# Editing a nanobody against a MarR family regulator

The target was a MarR family transcriptional regulator from Streptomycetaceae.

Target sequence: MPTAEPTPPLPPTSAEAPLNADEAPLLPDDAPLNTVDALVQLSFLVQGVLTATGAAHDLSVIQLRLLGVLRDRQAGMLELGRHLGLDKSSMTGLVGRAEKRGLVRRSPSPHDGRAVLVSLTEEGRRLAEEGAEEITRRLTQATAHLGAEGRAELTRLVGTVLRRVGG

Starting nanobody sequence: EVQLVESGGGVVQPGGSLRLSCAASGFTIEHSLMSWVRQAPGKGPEWVSSIGARNSRIMYADSVKGRFTISRDNSKNTLYLQMNSLRPEDTALYYCAKDSLFTDEVIRSSQGTLVTVSS

A model of the two together, with the target as the first chain:
């Protein structure tokens, strides 16, 4: 039998040495992360939430994103492919599988009868809205211990980073 | 094309009121998580309030609770922010945003509407 997969990307408490001896004494289990490691670990936390949310509904992350984009609009195949980073054949397969599950439907565009629009069915909408609520709840819970002031500061700092890199 | 257009800003005395509007096109506001965000001069963006799909999960920043009310009119595809008991620290450019939980782009108006609270 194969052994269990490796532990999460970072060990919770293992540190070989303090990162900076000039800082105040650190508790052994509270060694600080550097900023790069902190960003990477935060990204894994967020991705885990997306994956778990999709898996609860037998959806991959890309399937969850498809429903999410369509949550509040109808869209053509080209637009969806751009949002999802998928080529034509992959988009056709993704939409086809979602249609077979009763989550989306294709219809002629009211503006141009030769154009095809993709939209959610009621079941697809229900799953997309449930997914958005679950992601919001889980990430809110994961940051709750920061308090309102801590969450506002986190949001401010992240916004500063995103603004400076220009997207 | 998705567009968000704000209006309703202006100059008001402390303690005054304003109602901001955000007209949306290219998507259905009823099914979106929508937010108001503000940016004071020299500061980064600060989240103000959010309203979830079908009015679920209405939330406010502590600094505005009890003074601001977020709402929407689905028939007009328009988001509102009623701002009462305004203070000088509420002075900022206000803009609305559509959630980015599933897309790689943050969709918000590039213009915003300016609110100035001064004596």
């Amino acid at each position: 039998m194969p052994t269990a997969e490796p532990t999460p990307p970072l060990p919770p408490t293992s540190a070989e040495a303090p990162l900076n001896a000039d800082e105040a004494p650190l508790l052994p289990d509270d060694a600080p992360l550097n900023t790069v490691d902190a960003l990477v670990q935060l990204s894994f936390l967020v991705q885990g939430v997306l994956t778990a949310t999709g898996a609860a509904h037998d959806l991959s992350v890309i399937q969850l994103r498809l429903l999410g984009v369509l949550r509040d609009r109808q869209a053509g195949m080209l637009e969806l492919g751009r949002h999802l980073g998928l080529d034509k054949s992959s988009m056709t397969g993704l939409v086809g599988r979602a249609e077979k599950r009763g989550l989306v439907r294709r219809s002629p565009s009211p503006h141009d009868g030769r154009a095809v629009l993709v939209s959610l069915t009621e079941e697809g909408r229900r799953l997309a809205e449930e997914g958005a609520e679950e992601i919001t709840r889980r990430l809110t819970q994961a940051t709750a211990h920061l308090g309102a002031e801590g969450r506002a500061e986190l949001t401010r700092l992240v916004g500063t980073v995103l603004r400076r890199v220009g997207g | 094309e998705v567009q968000l257009v704000e209006s309703g800003g202006g100059v008001v005395q402390p303690g005054g009121s304003l109602r901001l509007s955000c007209a949306a096109s290219g998507f259905t506001i009823e099914h979106s998580l929508m937010s108001w965000v503000r940016q004071a001069p020299g500061k980064g963006p600060e989240w103000v309030s959010s309203i979830g799909a079908r009015n679920s999960r209405i939330m406010y920043a502590d600094s505005v609770k009890g003074r601001f009310t977020i709402s929407r009119d689905n028939s007009k595809n328009t988001l509102y922010l009623q701002m009462n008991s305004l203070r000088p620290e509420d002075t900022a450019l206000y803009y609305c945003a559509k959630d980015s939980l599933f897309t790689d782009e943050v969709i918000r108006s590039s213009q915003g509407t300016l609110v100035t609270v001064s004596s």

Every structure and every effect on binding described here was computed rather than measured.

## Round 1: Ala53Val/Arg57Gly/Leu101Ile

In the binder's second complementarity-determining region (CDR2; numbering is sequential along each chain), Ala53 rested against target Glu129 and Arg57 grazed target Arg137. Leu101, in CDR3, lay against target Ala132 and Ile135.

Predicted affinity fell with the three edits, so the starting design remained the parent. No reliable pose emerged. The β-branched valine and isoleucine may have fitted poorly against the target helix, but no single edit could be blamed.

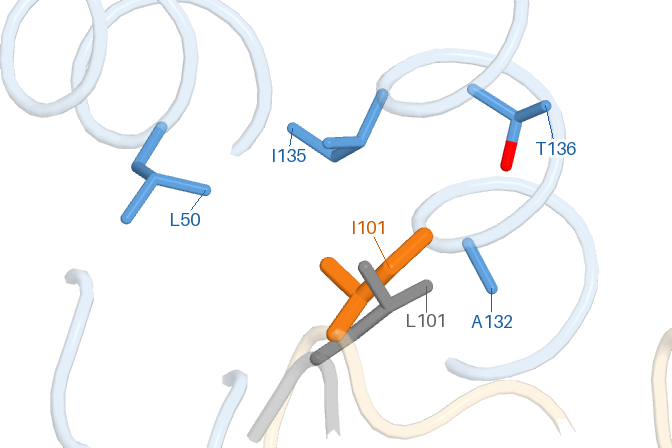
Leu101Ile near target Ala132 and Ile135, with the old side chain gray, the new one orange and target residues blue. Only one of the repeated predictions is pictured each time, with dashes for its possible hydrogen bonds; the text goes by what most predictions agree on, which may be fewer bonds.

## Round 2: His31Gln/Asp99Trp/Phe102Leu

Binder His31, in CDR1, touched target Asp72 and Arg125 and hydrogen-bonded to Glu129. In CDR3, Asp99 formed a salt bridge with target Arg71, while Phe102 nestled among target Leu64, Arg65, Gly68, Arg71, Ala132 and Ile135.

Predicted affinity dropped steeply, and the parent was kept. The variant could not be placed with confidence. Changing a polar contact, a charge pair and an aromatic anchor together probably removed too much support.

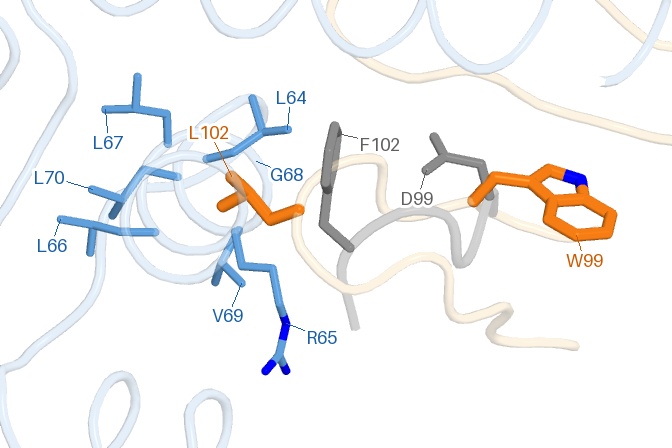
Phe102Leu and Asp99Trp laid onto the parent's pose, near target Leu64, Arg65 and Gly68.

## Round 3: Phe102Ile

Binder Phe102, whose ring spanned two target helices and which shared a backbone hydrogen bond with target Arg65, was now changed alone.

The edit was discarded after a large fall in predicted affinity. No dependable structure resulted. Isoleucine is also hydrophobic, so the site probably needed the reach and flat shape of the ring.

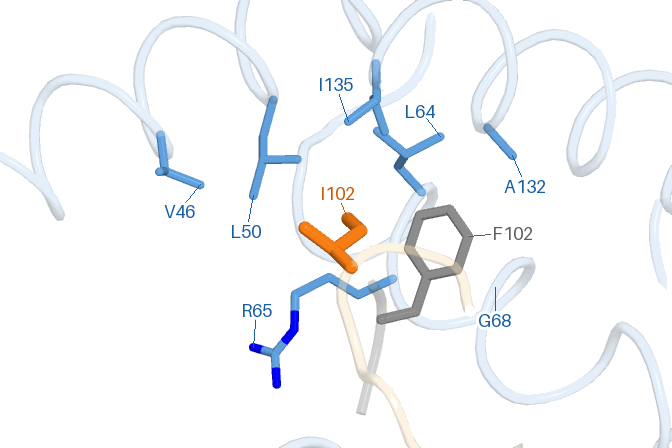
Phe102Ile with target Leu64, Arg65, Gly68, Ala132 and Ile135.

## Round 4: Asp99Thr

Neutral threonine replaced binder Asp99, the salt-bridge partner of target Arg71.

Predicted affinity fell sharply, leaving the parent in place. The binding mode became uncertain. A hydroxyl can form hydrogen bonds, but it apparently could not stand in for a carboxylate facing arginine.

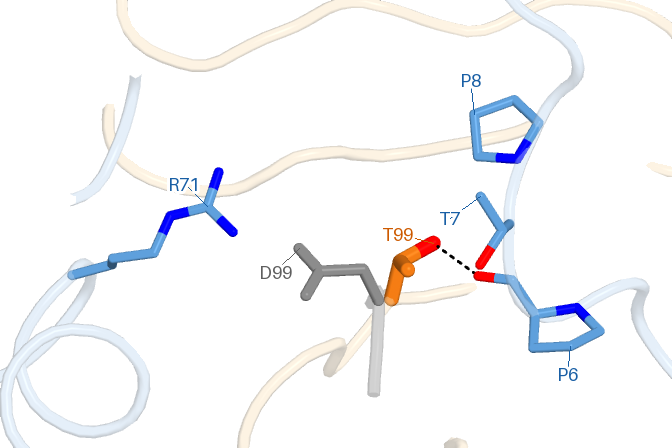
Asp99Thr with target Arg71 and Pro6 to Pro8.

## Round 5: Glu30Lys/Ser32His/Asn55Ser

Binder Ser32, in CDR1, hydrogen-bonded to target Asp72. Neither Glu30 in the same loop nor Asn55 in CDR2 had a consistent target partner.

Predicted affinity rose, and this variant became the parent. His32 kept the hydrogen bond and also leaned on target Arg71, while Lys30 only brushed target Glu129 and Ser55 stayed free. Binder Ala53 gained a backbone hydrogen bond to target Glu133, and binder Lys98 no longer sat near the like-charged target Arg71, although Phe102 lost its contact with that arginine and its hydrogen bond to target Arg65. Histidine's added surface plausibly helped, but the edits were not separated.

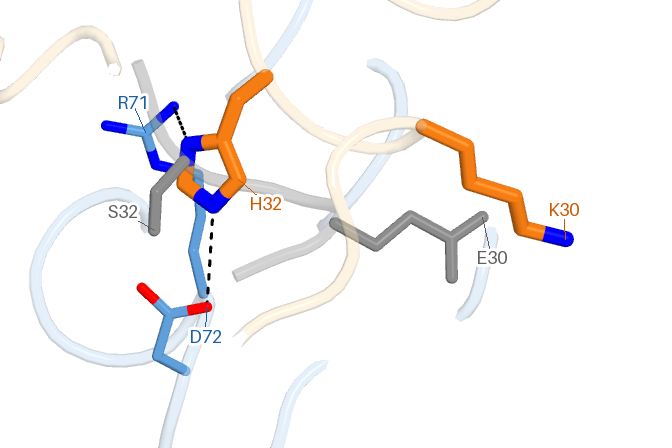
Ser32His and Glu30Lys with target Arg71 and Asp72.

## Round 6: His31Arg

Binder His31 lay against target Arg125 and hydrogen-bonded to target Glu129.

Arginine here lowered predicted affinity and was not retained. It still touched Arg125, but the bond to Glu129 was gone. Trading that bond for two neighboring positive charges likely outweighed a new contact between binder His32 and target Asp72.

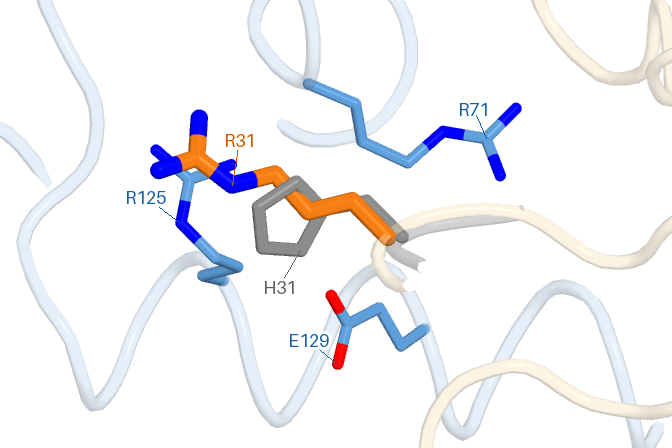
His31Arg with target Arg71, Arg125 and Glu129.

## Round 7: Asp99Gly

This edit removed the side chain of binder Asp99, still paired with target Arg71.

A large drop in predicted affinity followed, and the parent stood. No trustworthy pose was found. Glycine may have loosened CDR3, but the similar result with threonine pointed to the missing charge as the shared cause.

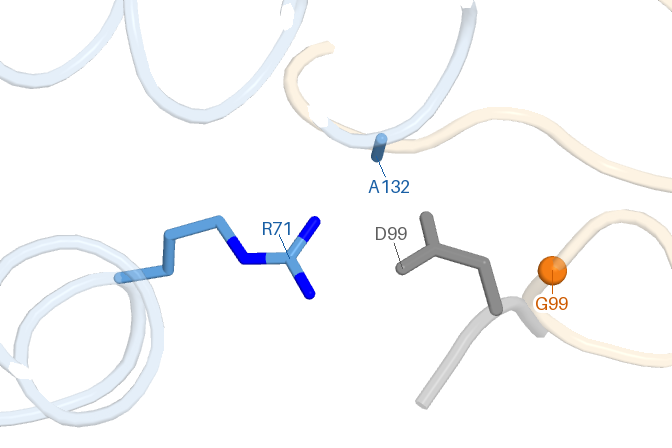
Asp99Gly laid onto the parent's pose, with target Arg71 and Ala132.

## Round 8: Phe102Ala

Binder Phe102, now touching target Leu64, Arg65, Gly68, Gly131, Ala132 and Ile135, had its side chain shortened to a methyl group.

Predicted affinity plunged, so phenylalanine stayed. The complex could not be modelled reliably. Like isoleucine, alanine presumably could not fill the space between the helices.

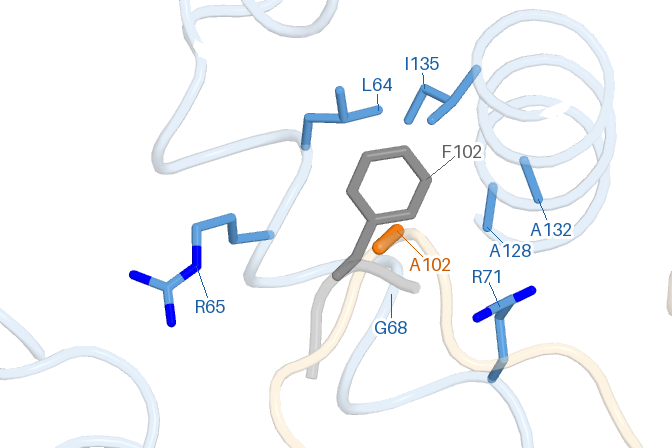
Phe102Ala with target Leu64, Arg65, Gly68, Ala132 and Ile135.

## Round 9: Leu33Ile/Arg54Asn/Glu105Arg

Each CDR received one edit. Binder Leu33 contacted target Glu133 and Thr136, Arg54 formed salt bridges with target Glu122 and Glu129, and Glu105 paired with target Arg73.

Predicted affinity was essentially unchanged, and the parent was kept. Ile33 touched target Ala132 and Glu133, while Asn54 and Arg105 merely skimmed the target. Their salt bridges disappeared, as did one between binder Lys98 and target Asp72. New hydrogen bonds from binder His31 to target Arg71 and Arg125 may have compensated.

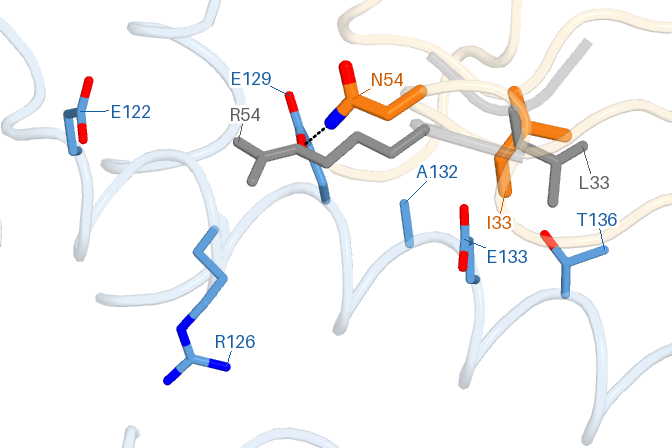
Leu33Ile and Arg54Asn with target Glu122, Glu129, Ala132, Glu133 and Thr136.

## Round 10: His32Ala/Leu101Lys/Glu105Arg

Binder His32 engaged target Arg71 and Asp72, and Glu105 paired with target Arg73. Binder Leu101 covered target Ala132 and Ile135 and made a backbone hydrogen bond to target Arg71.

Together the edits cut predicted affinity severely, and none was carried forward. The variant had no convincing pose. Since Glu105Arg had been tolerated in round 9, albeit in different company, the likelier causes were losing the histidine ring or putting a charge on a nonpolar patch.

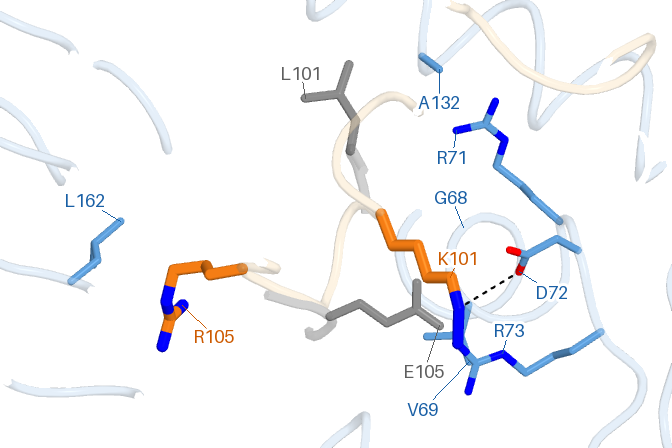
Leu101Lys and Glu105Arg with target Arg71, Asp72, Arg73 and Ala132.

## Round 11: Ile107Phe

Binder Ile107, near the end of CDR3, made no lasting contact with the target.

With phenylalanine, predicted affinity held about level, and the edit was not adopted. Binder His32 gained contact with target Asp72, but the new ring found no partner, which probably explained why its bulk mattered little.

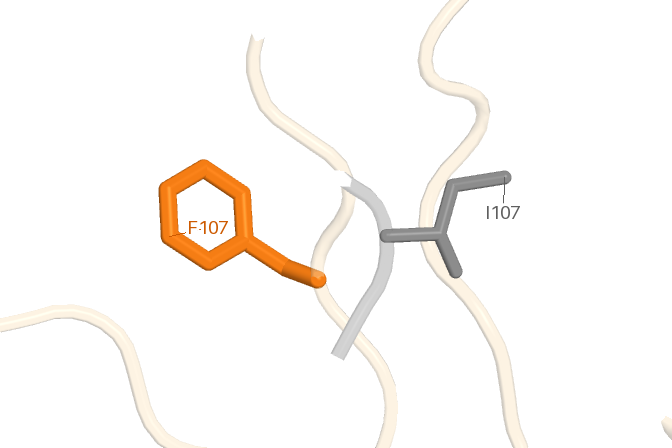
Ile107Phe, with no target residue near enough to be drawn.

## Round 12: Val106Pro

The adjacent binder residue, Val106, likewise had no regular target partner.

Proline raised predicted affinity, giving a new parent. It stayed clear of the target itself, but binder His32 settled against target Asp72, and in the framework Met59 reached target Thr140 and Lys43 formed a salt bridge with target Glu149. Proline restricts the backbone and may have favored a CDR3 shape that seated the whole nanobody better.

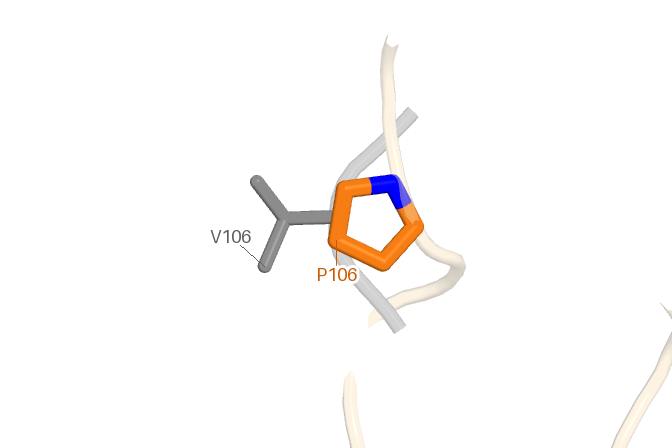
Val106Pro, with no target residue within drawing range.

## Round 13: Ala53Gly

Binder Ala53 rested on target Glu129 and made a backbone hydrogen bond to target Glu133.

Without its methyl group, predicted affinity fell, so alanine was retained. Gly53 kept the hydrogen bond but lost the Glu129 contact. Binder Arg54 and Arg57 gained polar interactions, while Arg54 lost its packing with target Arg126 and Met59 with target Thr140. A looser, less snug CDR2 was a plausible cause.

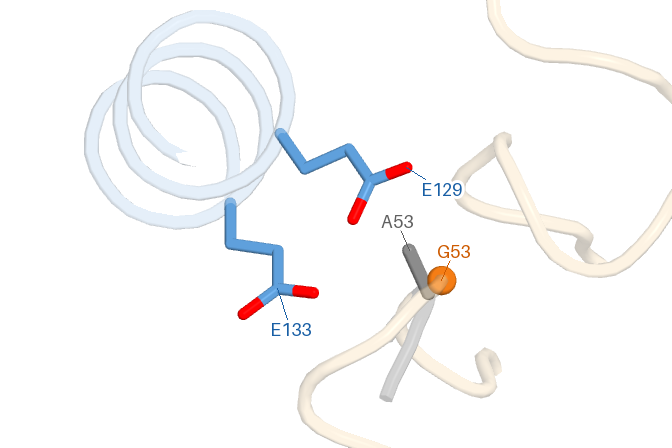
Ala53Gly with target Glu129 and Glu133.

## Round 14: Ile29Phe

Binder Ile29 lay in CDR1 without consistently touching the target.

Predicted affinity rose, and the edit was carried forward. Phe29 made no steady contact either, but binder Thr28 gained a backbone hydrogen bond to target Asp72, His31 met target Arg71, and Leu33 met target Ala132. The binder gave up Ala53's hydrogen bond, Lys98's salt bridge and Met59's contact with target Thr140. The larger side chain may have braced CDR1 from within, positioning its neighbors.

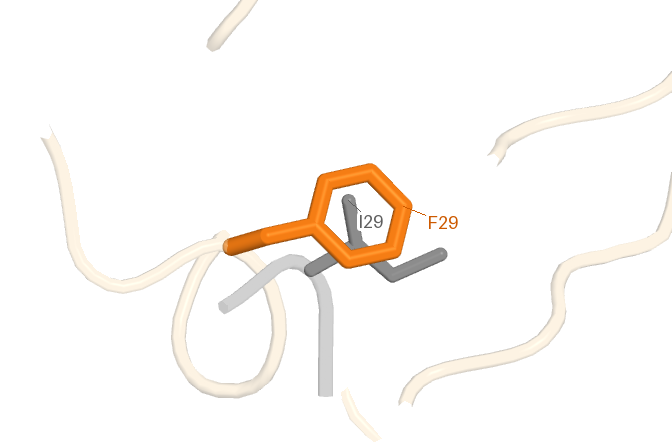
Ile29Phe, with no target residue close enough to appear.

## Round 15: Leu33Ile

Binder Leu33, lying across target Ala132, Glu133 and Thr136, was exchanged for its β-branched isomer.

The parent was kept because predicted affinity fell. Ile33 missed Thr136, binder Trp47 lost target Thr140, and binder Met59 lost target Thr136 and Arg137, although hydrogen bonds formed elsewhere. Leucine's shape probably helped seat the framework along this helix. In round 9, the different parent or the accompanying edits may have masked that cost.

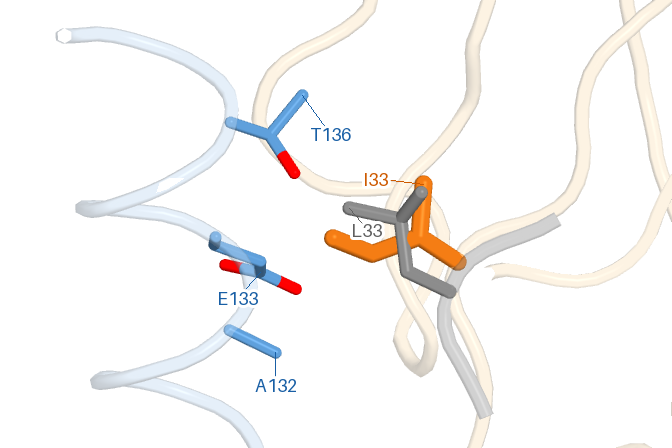
Leu33Ile with target Ala132, Glu133 and Thr136.

## The final design

The best design came from round 14 and carried Ile29Phe/Glu30Lys/Ser32His/Asn55Ser/Val106Pro. Its predicted affinity was far above that of the starting nanobody, and its interface was modelled with confidence.

Final sequence: EVQLVESGGGVVQPGGSLRLSCAASGFTFKHHLMSWVRQAPGKGPEWVSSIGARSSRIMYADSVKGRFTISRDNSKNTLYLQMNSLRPEDTALYYCAKDSLFTDEPIRSSQGTLVTVSS

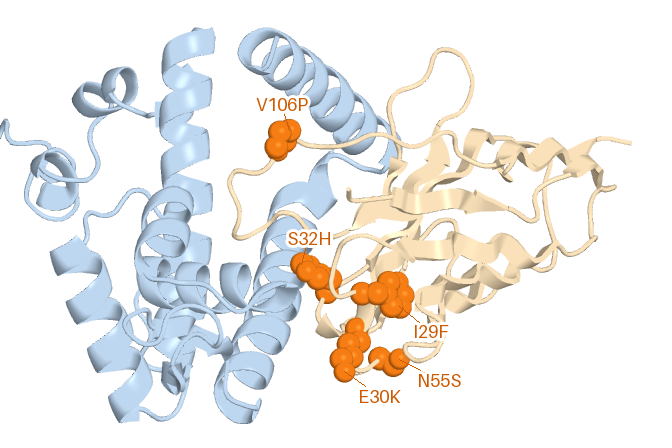
The final complex, with the target pale blue, the binder pale orange and side chains that differ from the start as orange spheres.

## What this target wants from a binder

The predictions most clearly favored two CDR3 residues: aromatic Phe102, between the target helices bearing Leu64 and Ile135, and acidic Asp99, facing target Arg71. Smaller aliphatic residues at 102 and neutral ones at 99 were very costly. Nonpolar Leu101 suited target Ala132 and Ile135, though it was never varied alone.

In CDR1, the favored binder used histidines at 31 and 32 to combine packing with hydrogen bonds around target Arg71, Asp72, Arg125 and Glu129. Leucine at 33 and alanine at 53 fitted the target helix from Glu129 to Thr136. Phenylalanine at 29 and proline at 106 helped without steady target contact, probably by shaping their loops.

The predictions argued against arginine at binder position 31, beside target Arg125, against glycine at 53 and, in the final background, against isoleucine at 33. With less certainty, they also disfavored a charged side chain at 101.